The target was an antibiotic biosynthesis monooxygenase from Hyphomicrobiales, possibly a single domain of the protein. Its site was a largely helical surface, and the binder was a nanobody, numbered here sequentially along its chain.

Target sequence: MSEKEHEQTGPIFAAIRRGKVKPGTAEEFAARVKAGALPAMKKMDGFKAYFLVAGAEDTIIAVSLFTNKAVAETSTQTLMPWIKENLGPLLASPTEAIDGEVIVSDTA

Starting nanobody: QVQLVESGGGLVQAGGSLRLSCAASESISSIHGMGWFRQAPGPEREFVATIIMEEGDTYYRNSVKGRFTISRDNAKNTVYLQMNNMKPEDTAVYYCAALAFPSRPKDGLYNYWGQGTQVTVSS

Here is the predicted structure of the unmutated complex.
Amino acid sequence: MSEKEHEQTGPIFAAIRRGKVKPGTAEEFAARVKAGALPAMKKMDGFKAYFLVAGAEDTIIAVSLFTNKAVAETSTQTLMPWIKENLGPLLASPTEAIDGEVIVSDTA
Amino acid sequence: QVQLVESGGGLVQAGGSLRLSCAASESISSIHGMGWFRQAPGPEREFVATIIMEEGDTYYRNSVKGRFTISRDNAKNTVYLQMNNMKPEDTAVYYCAALAFPSRPKDGLYNYWGQGTQVTVSS
Repeated sequence: MSEKEHEQTGPIFAAIRRGKVKPGTAEEFAARVKAGALPAMKKMDGFKAYFLVAGAEDTIIAVSLFTNKAVAETSTQTLMPWIKENLGPLLASPTEAIDGEVIVSDTA
Repeated sequence: QVQLVESGGGLVQAGGSLRLSCAASESISSIHGMGWFRQAPGPEREFVATIIMEEGDTYYRNSVKGRFTISRDNAKNTVYLQMNNMKPEDTAVYYCAALAFPSRPKDGLYNYWGQGTQVTVSS
């Protein structure tokens, strides 16, 4: 812990992707995220947190948190080719991007 | 570069058990995930199981949950697949796969693959 965590202050920014996976592929999707995408994101400056949420009817929601919007955009662009190649085949359709500033946060 | 060496395949009667092993070479600086895929006669390899090497989290194809168990020995960069209560539908060539870091974004998941080992379940 150090003063370095205050160097890039500003509203936390969320990059959110919502979509559906092909039936029966949610476990494989999660495995690919955990083994591939998440290690790569954790090495990016300004990565804060990641959540992969499984919903009803094969819904998948990925929430990535970054220190600011600029970092989120750079990180998303960097990962997009990998995501298309490695997660895309498990998706039933293109995902919807829902990005924005985090205006309320609290963790237990 | 990683070399994966699989062992443990063979013939088993329905209801029986087999244990597969896959050792990764020591030249890898890190391996994030290792897992098993299988290919029966047909168009595609299918996911069987993955283990995350640092955290130990496991993921399974639904049809093998409760019957197959993936485990790891991080000191040896080795994973095991214990296959119990085997069914004729489990007959396939089983491939070990490993994701070594850092990988380029375009290299795909499971950058390294073994040669495959045949598993045959007789009814």

Every structure, and every gain, loss or lack of change in binding, was computed rather than measured. At the start, the nanobody's framework met target E27 and E28, CDR2 covered target A30, A31, K34 and A35, and CDR1 touched target A35 and P39. CDR3 reached target R32, A35, K43, W82 and N86. Each trial mutated the best nanobody so far, called the reference.

## Trial 1

The predicted effect of Y59V+F101V on affinity was strongly detrimental. In the reference, Y59 of CDR2 lay against target A30, A31 and K34, and F101 of CDR3 against target K43. The variant could not be placed reliably on the target. Valine may have been too short to replace one or both rings.

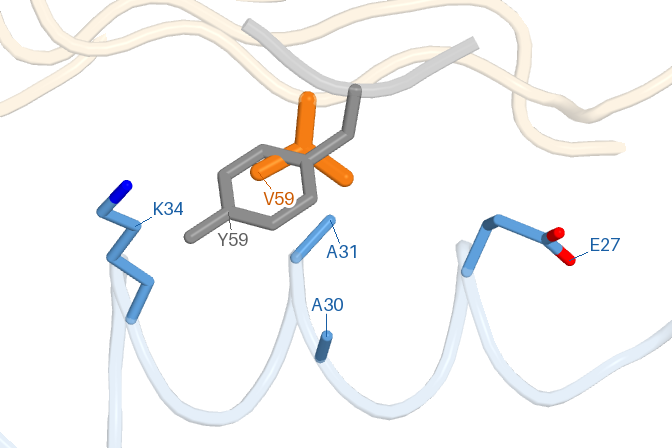
Y59V near target E27, A30, A31 and K34, with the old side chain gray, the new one orange and target residues blue. Dashes in these pictures mark polar contacts in a single prediction; the text counts only contacts that most of the models share.

## Trial 2

Once H32N+L99Y+F101S was made, the binder was predicted to grip the target more tightly than the reference. In CDR1, H32 had rested on target A35 and P39, whereas N32 hydrogen-bonded to the A35 backbone. The larger Y99 extended the leucine's contact with target A35 to G36, while S101 gave up the contact with target K43.

Alanine and glycine leave a helix backbone accessible, which plausibly suited both an amide and a flat ring. All three mutations were carried forward, their separate contributions unknown.

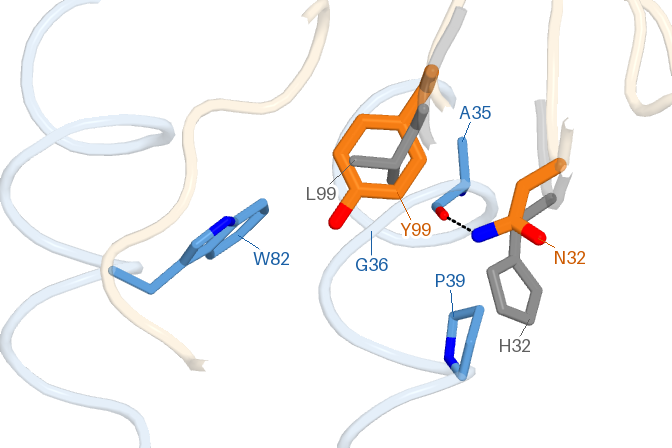
H32N and L99Y with target A35, G36, P39 and W82.

## Trial 3

Carrying Y59F+D107Y+L109A, the binder was severely impaired in predicted binding. Binder D107 had made a backbone hydrogen bond to target W82. L109 had packed against target R32, A35 and W82, with a backbone hydrogen bond to N86. No dependable complex emerged. Shrinking the leucine probably removed useful nonpolar surface, though the lost Y59 hydroxyl or the bulky Y107 could also have mattered.

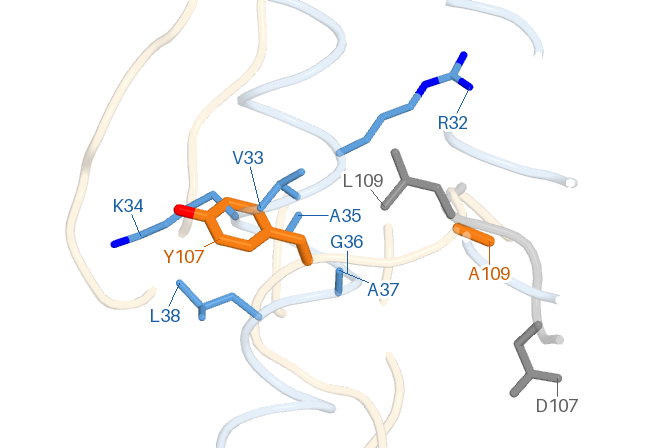
L109A and D107Y overlaid on the reference pose, near target R32 through L38.

## Trial 4

I52Y+Y99P rendered the binder far less potent in the prediction. Binder I52 had sat against target K34 and A35, and Y99 against A35 and G36. The variant's position was uncertain. Tyrosine may have crowded the space at 52, while proline removed the aromatic ring at 99 and constrained the base of CDR3.

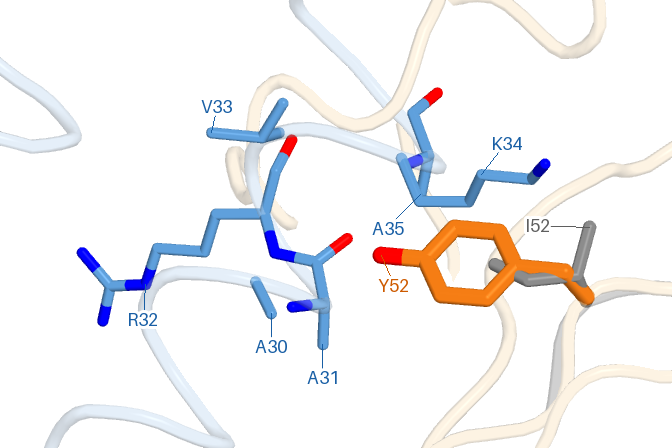
I52Y overlaid on the reference pose, near target A30 through A35.

## Trial 5

The computed effect of D107M+G108I was a large loss of affinity, with no convincing binding mode. These CDR3 positions had supplied a backbone hydrogen bond to target W82 from D107, and faint contact with target W82 and N86 from G108. Branched isoleucine needs more room than glycine and tolerates fewer backbone angles, so the loop may have been distorted.

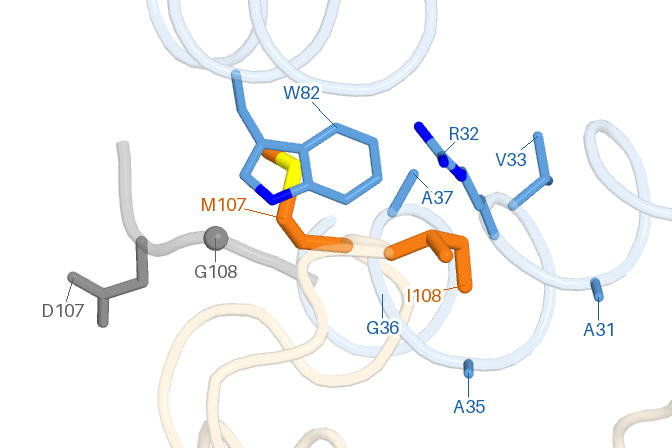
D107M and G108I overlaid on the reference pose, near target residues including R32, A35 and W82.

## Trial 6

With Y110F+N111P, the binder was expected to hold the target more tightly. Neither CDR3 position had made lasting contact before. F110 now packed against target R32, whose flat guanidinium group and aliphatic stem can both suit an aromatic ring.

P111 stayed off the target but may have stiffened the loop. Binder P102 gained contact with target G36 and W82, and L109 with N86, while Y99 lost G36 and L109 lost A35. This pair joined the reference.

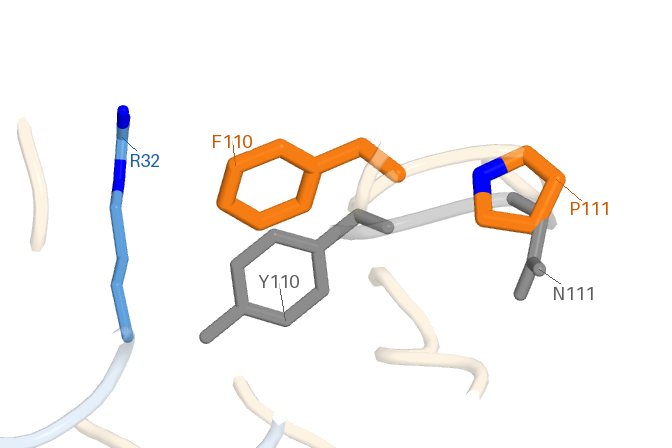
Y110F and N111P with target R32.

## Trial 7

Carrying D57S+Y99T, the binder was greatly weakened in modelled binding. D57 of CDR2 had formed a salt bridge with target K34, and Y99 now lay against target R32 and A35 in the reference. The variant found no trustworthy placement. Serine lacks the charge and threonine the broad surface, so either loss could have been responsible.

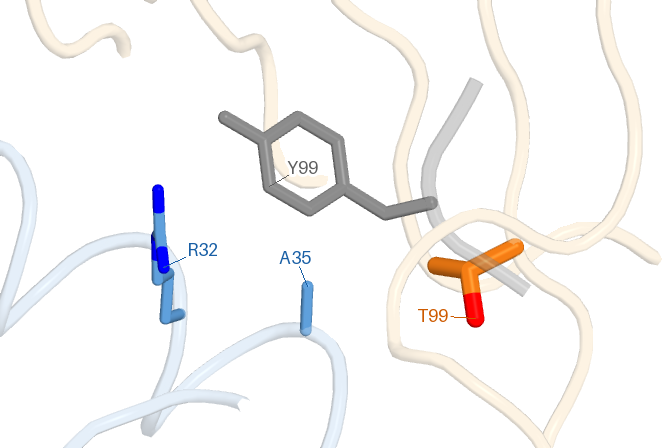
Y99T with target R32 and A35.

## Trial 8

S101I+P102S made the binder less potent by prediction. Binder S101 had grazed target P39 and K43, and I101 only grazed K43. P102 had nestled against target G36, A40 and W82, whereas S102 made no persistent contact. The compact, nonpolar proline ring probably suited that patch better than a polar serine.

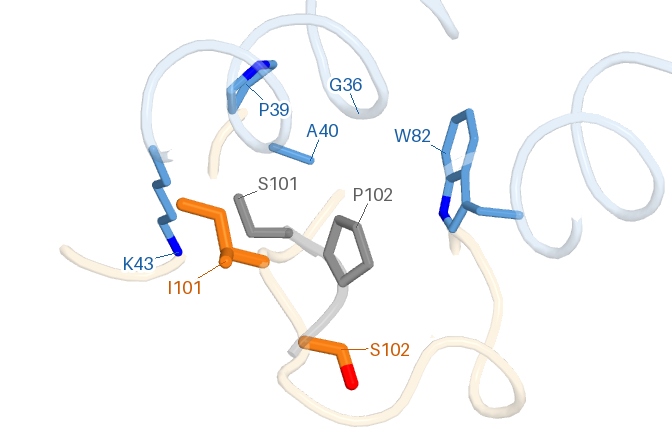
S101I and P102S with target G36, P39, A40, K43 and W82.

## Trial 9

The predicted effect of I52T+G108Y+L109V was sharply negative, and the complex could not be modelled with confidence. Binder I52 had covered target K34 and A35, G108 had brushed W82, and L109 had contacted R32, W82 and N86. The variant shortened two hydrophobic contact residues and put a large ring in place of glycine, any of which could have spoiled the fit.

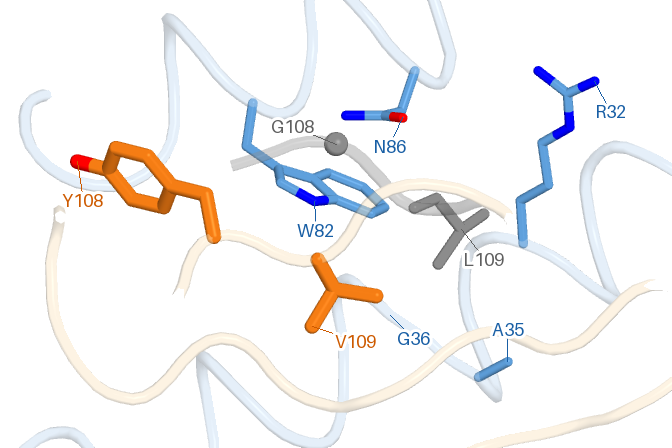
L109V and G108Y overlaid on the reference pose, near target R32, A35, G36, W82 and N86.

## Trial 10

Once N32S+Y99V+P105I was made, the predicted grip was much looser. Binder S32 kept the hydrogen bond to the target A35 backbone but lost the asparagine's packing on A35 and P39. V99 only skimmed target A35, where tyrosine had covered R32 and A35. I105 touched target W82, whereas proline had touched P81.

Binder P102 also lost target G36, and F110 lost target R32. Keeping the hydrogen bond apparently could not make up for thinner packing.

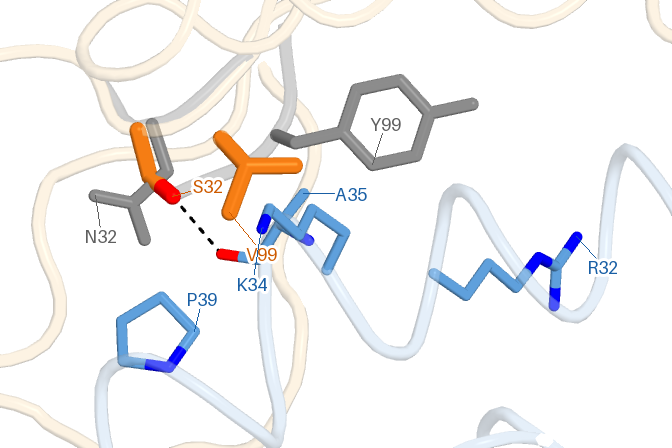
N32S and Y99V with target R32, K34, A35 and P39.

## Trial 11

Carrying I52V+Y59R, the binder was heavily impaired in computed binding and had no well-defined pose. Both CDR2 residues had flanked target K34, with I52 also on A35 and Y59 on A30 and A31. Valine offered less nonpolar surface, and arginine brought a positive charge beside the target lysine, possibly causing repulsion.

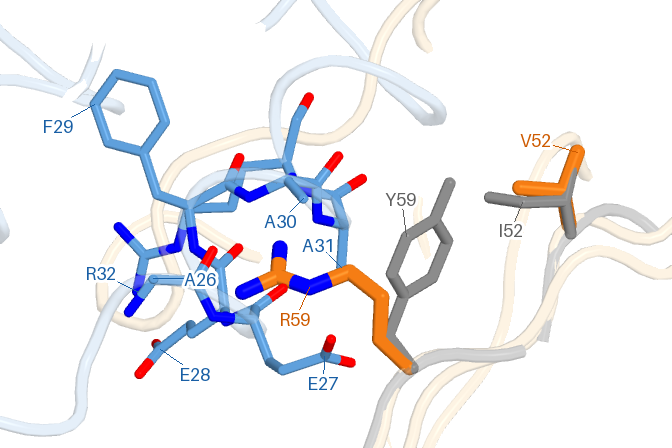
Y59R and I52V overlaid on the reference pose, near target A26 through R32.

## Trial 12

T50I+P102V lowered the binder's predicted potency. In CDR2, I50 rested on target A31 as threonine had. V102 only brushed target A40 and K43, giving up the proline's packing on G36, A40 and W82.

Binder S101 gained a hydrogen bond to target K43, but F47 lost its packing on target E27, K65 its salt bridge to E27, and L109 its contact with R32. Since both serine and valine lost the patch, the shape of P102 seemed to matter beyond its hydrophobicity.

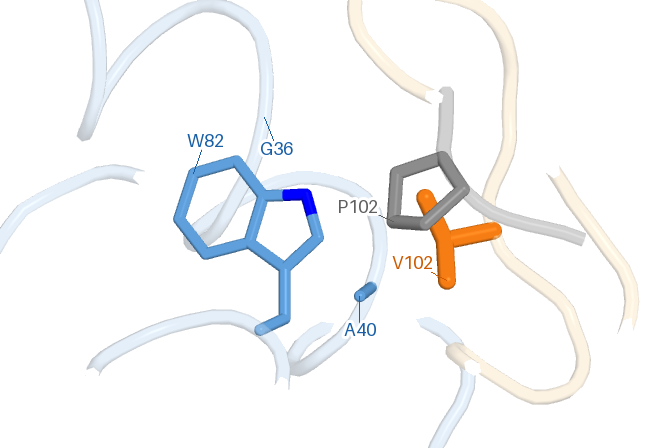
P102V with target G36, A40 and W82.

## Trial 13

The expected effect of E55D+G108S on affinity was beneficial. E55 of CDR2 had only just reached target K34 and K42, whereas D55 formed a salt bridge with K34, alongside binder D57. The shorter side chain may have held its carboxylate in a better position.

S108 lost the glycine's faint contact with target W82, and binder P102 lost G36. The salt bridge was the likelier source of the gain, though it was not tested alone. Both mutations were kept.

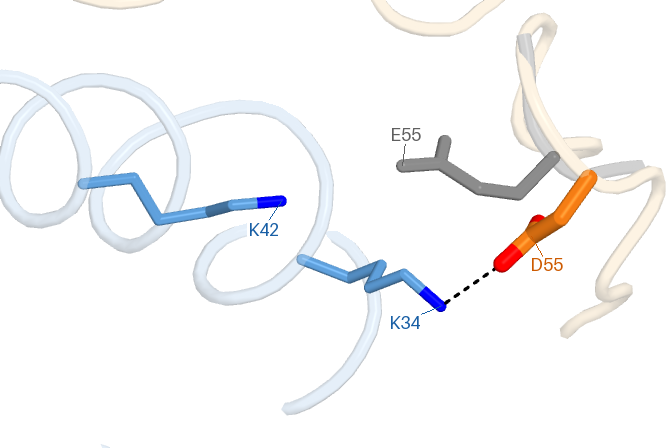
E55D with target K34 and K42.

## Trial 14

With A100P+S101Y, the binder was predicted to hold on far more weakly. Binder A100 had lightly touched target A35 and G36, and P100 made no stable contact. Position 101 moved from target G36 and P39, as serine, to P39 and K43, as tyrosine.

Binder P105 gained target T78, but Y99 lost R32, and P102 lost A40 and W82. The added rigidity or bulk probably displaced the neighboring CDR3 residues.

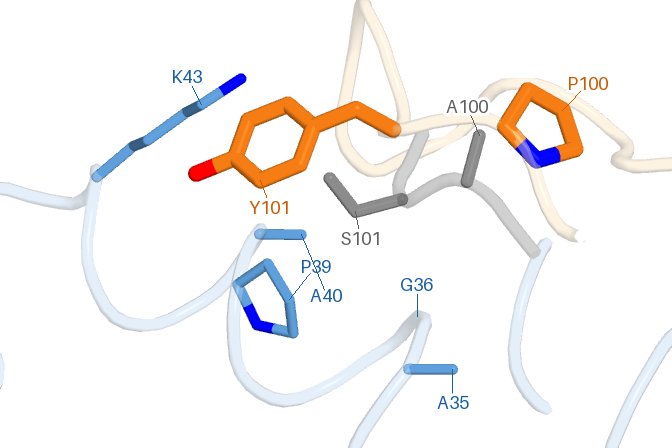
S101Y and A100P with target A35, G36, P39, A40 and K43.

## Trial 15

Carrying G33Q+Y99T, the binder was drastically impaired in predicted binding, with no credible placement. G33 of CDR1 had lain just within reach of target A35, perhaps leaving little room for glutamine. Threonine again removed the ring that had covered target R32 and A35.

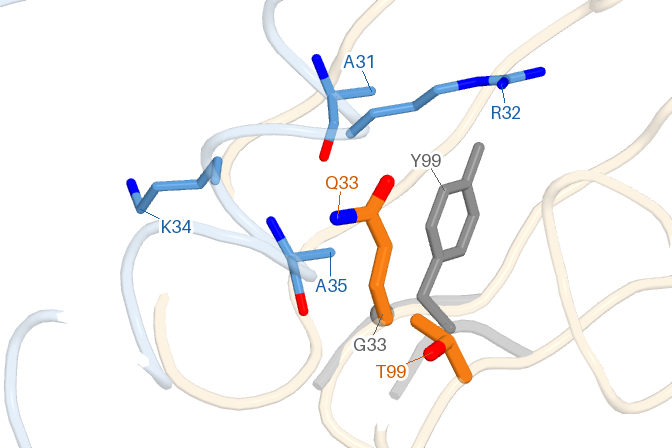
Y99T and G33Q overlaid on the reference pose, near target A31, R32, K34 and A35.

## Trial 16

N32F+G33F+L109E rendered the binder much less potent in the model, and its pose was unresolved. Phenylalanine could not reproduce the side-chain hydrogen bonding available to binder N32 at target A35, and two rings may have crowded that helix. Glutamate replaced the leucine lying against target R32, W82 and N86 with a charge that would be costly to bury.

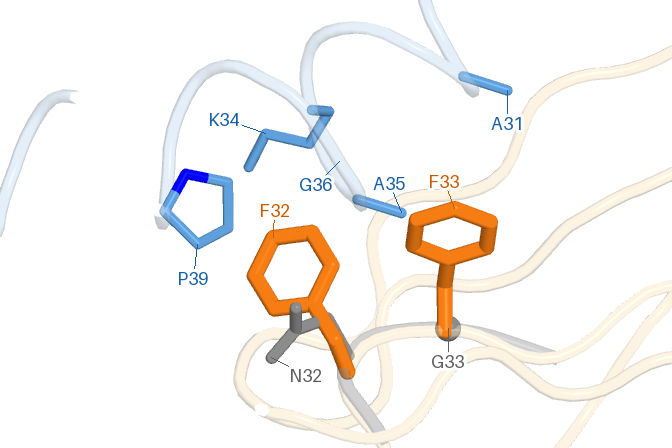
N32F and G33F overlaid on the reference pose, near target A31, K34, A35, G36 and P39.

## Trial 17

The predicted effect of Y99R+S101P was severely detrimental, leaving no reliable complex. Binder Y99 had packed against target R32 and A35, and S101 against G36 and P39. The new arginine may have been repelled by target R32, and proline may have bent CDR3 away from the helix.

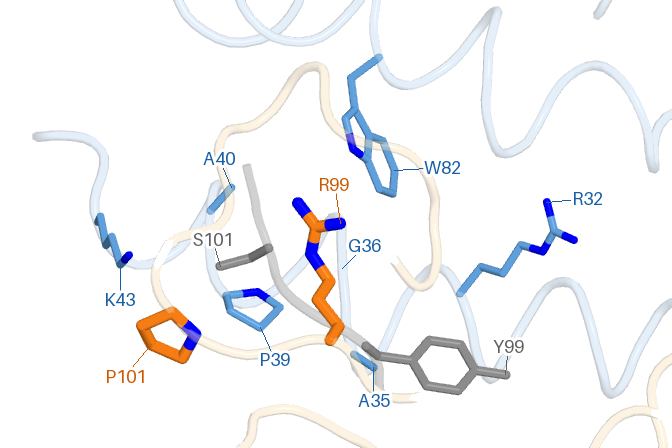
Y99R and S101P overlaid on the reference pose, near target residues including R32, A35, G36 and P39.

## What the predictions favored

The best design came from trial 13 and carried H32N+E55D+L99Y+F101S+G108S+Y110F+N111P. Its interface was modelled confidently, and its predicted binding was far better than the starting nanobody's.

Final nanobody: QVQLVESGGGLVQAGGSLRLSCAASESISSINGMGWFRQAPGPEREFVATIIMEDGDTYYRNSVKGRFTISRDNAKNTVYLQMNNMKPEDTAVYYCAAYASPSRPKDSLFPYWGQGTQVTVSS

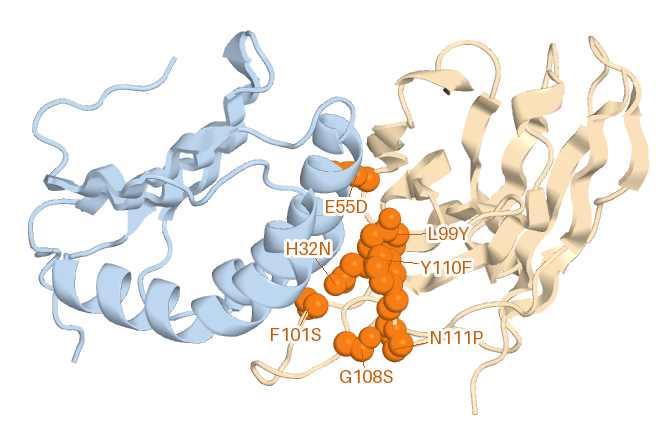
The final complex, with the target pale blue, the binder pale orange and side chains that differ from the start as orange spheres.

Because mutations came in groups, the preferences at single positions remained inferences. The predictions favored acidic binder residues at 55 and 57 around target K34, with I52 and Y59 covering the neighboring alanines. Binder F47, Y60 and K65 held the end of the site at target E27. Target A35 suited an asparagine at binder 32 that could both pack and hydrogen-bond to its backbone.

In CDR3, the predictions favored aromatic rings at 99 and 110 against target R32, proline at 102 against target A40 and W82, and leucine at 109 spanning target R32, W82 and N86. The best design had small residues at binder 33, 101 and 108. The changes to avoid were shortening the side chains at binder 52, 59, 99 or 109, adding bulk at 33 or 108, introducing proline at 99 through 101, and placing positive charge beside target R32 or K34.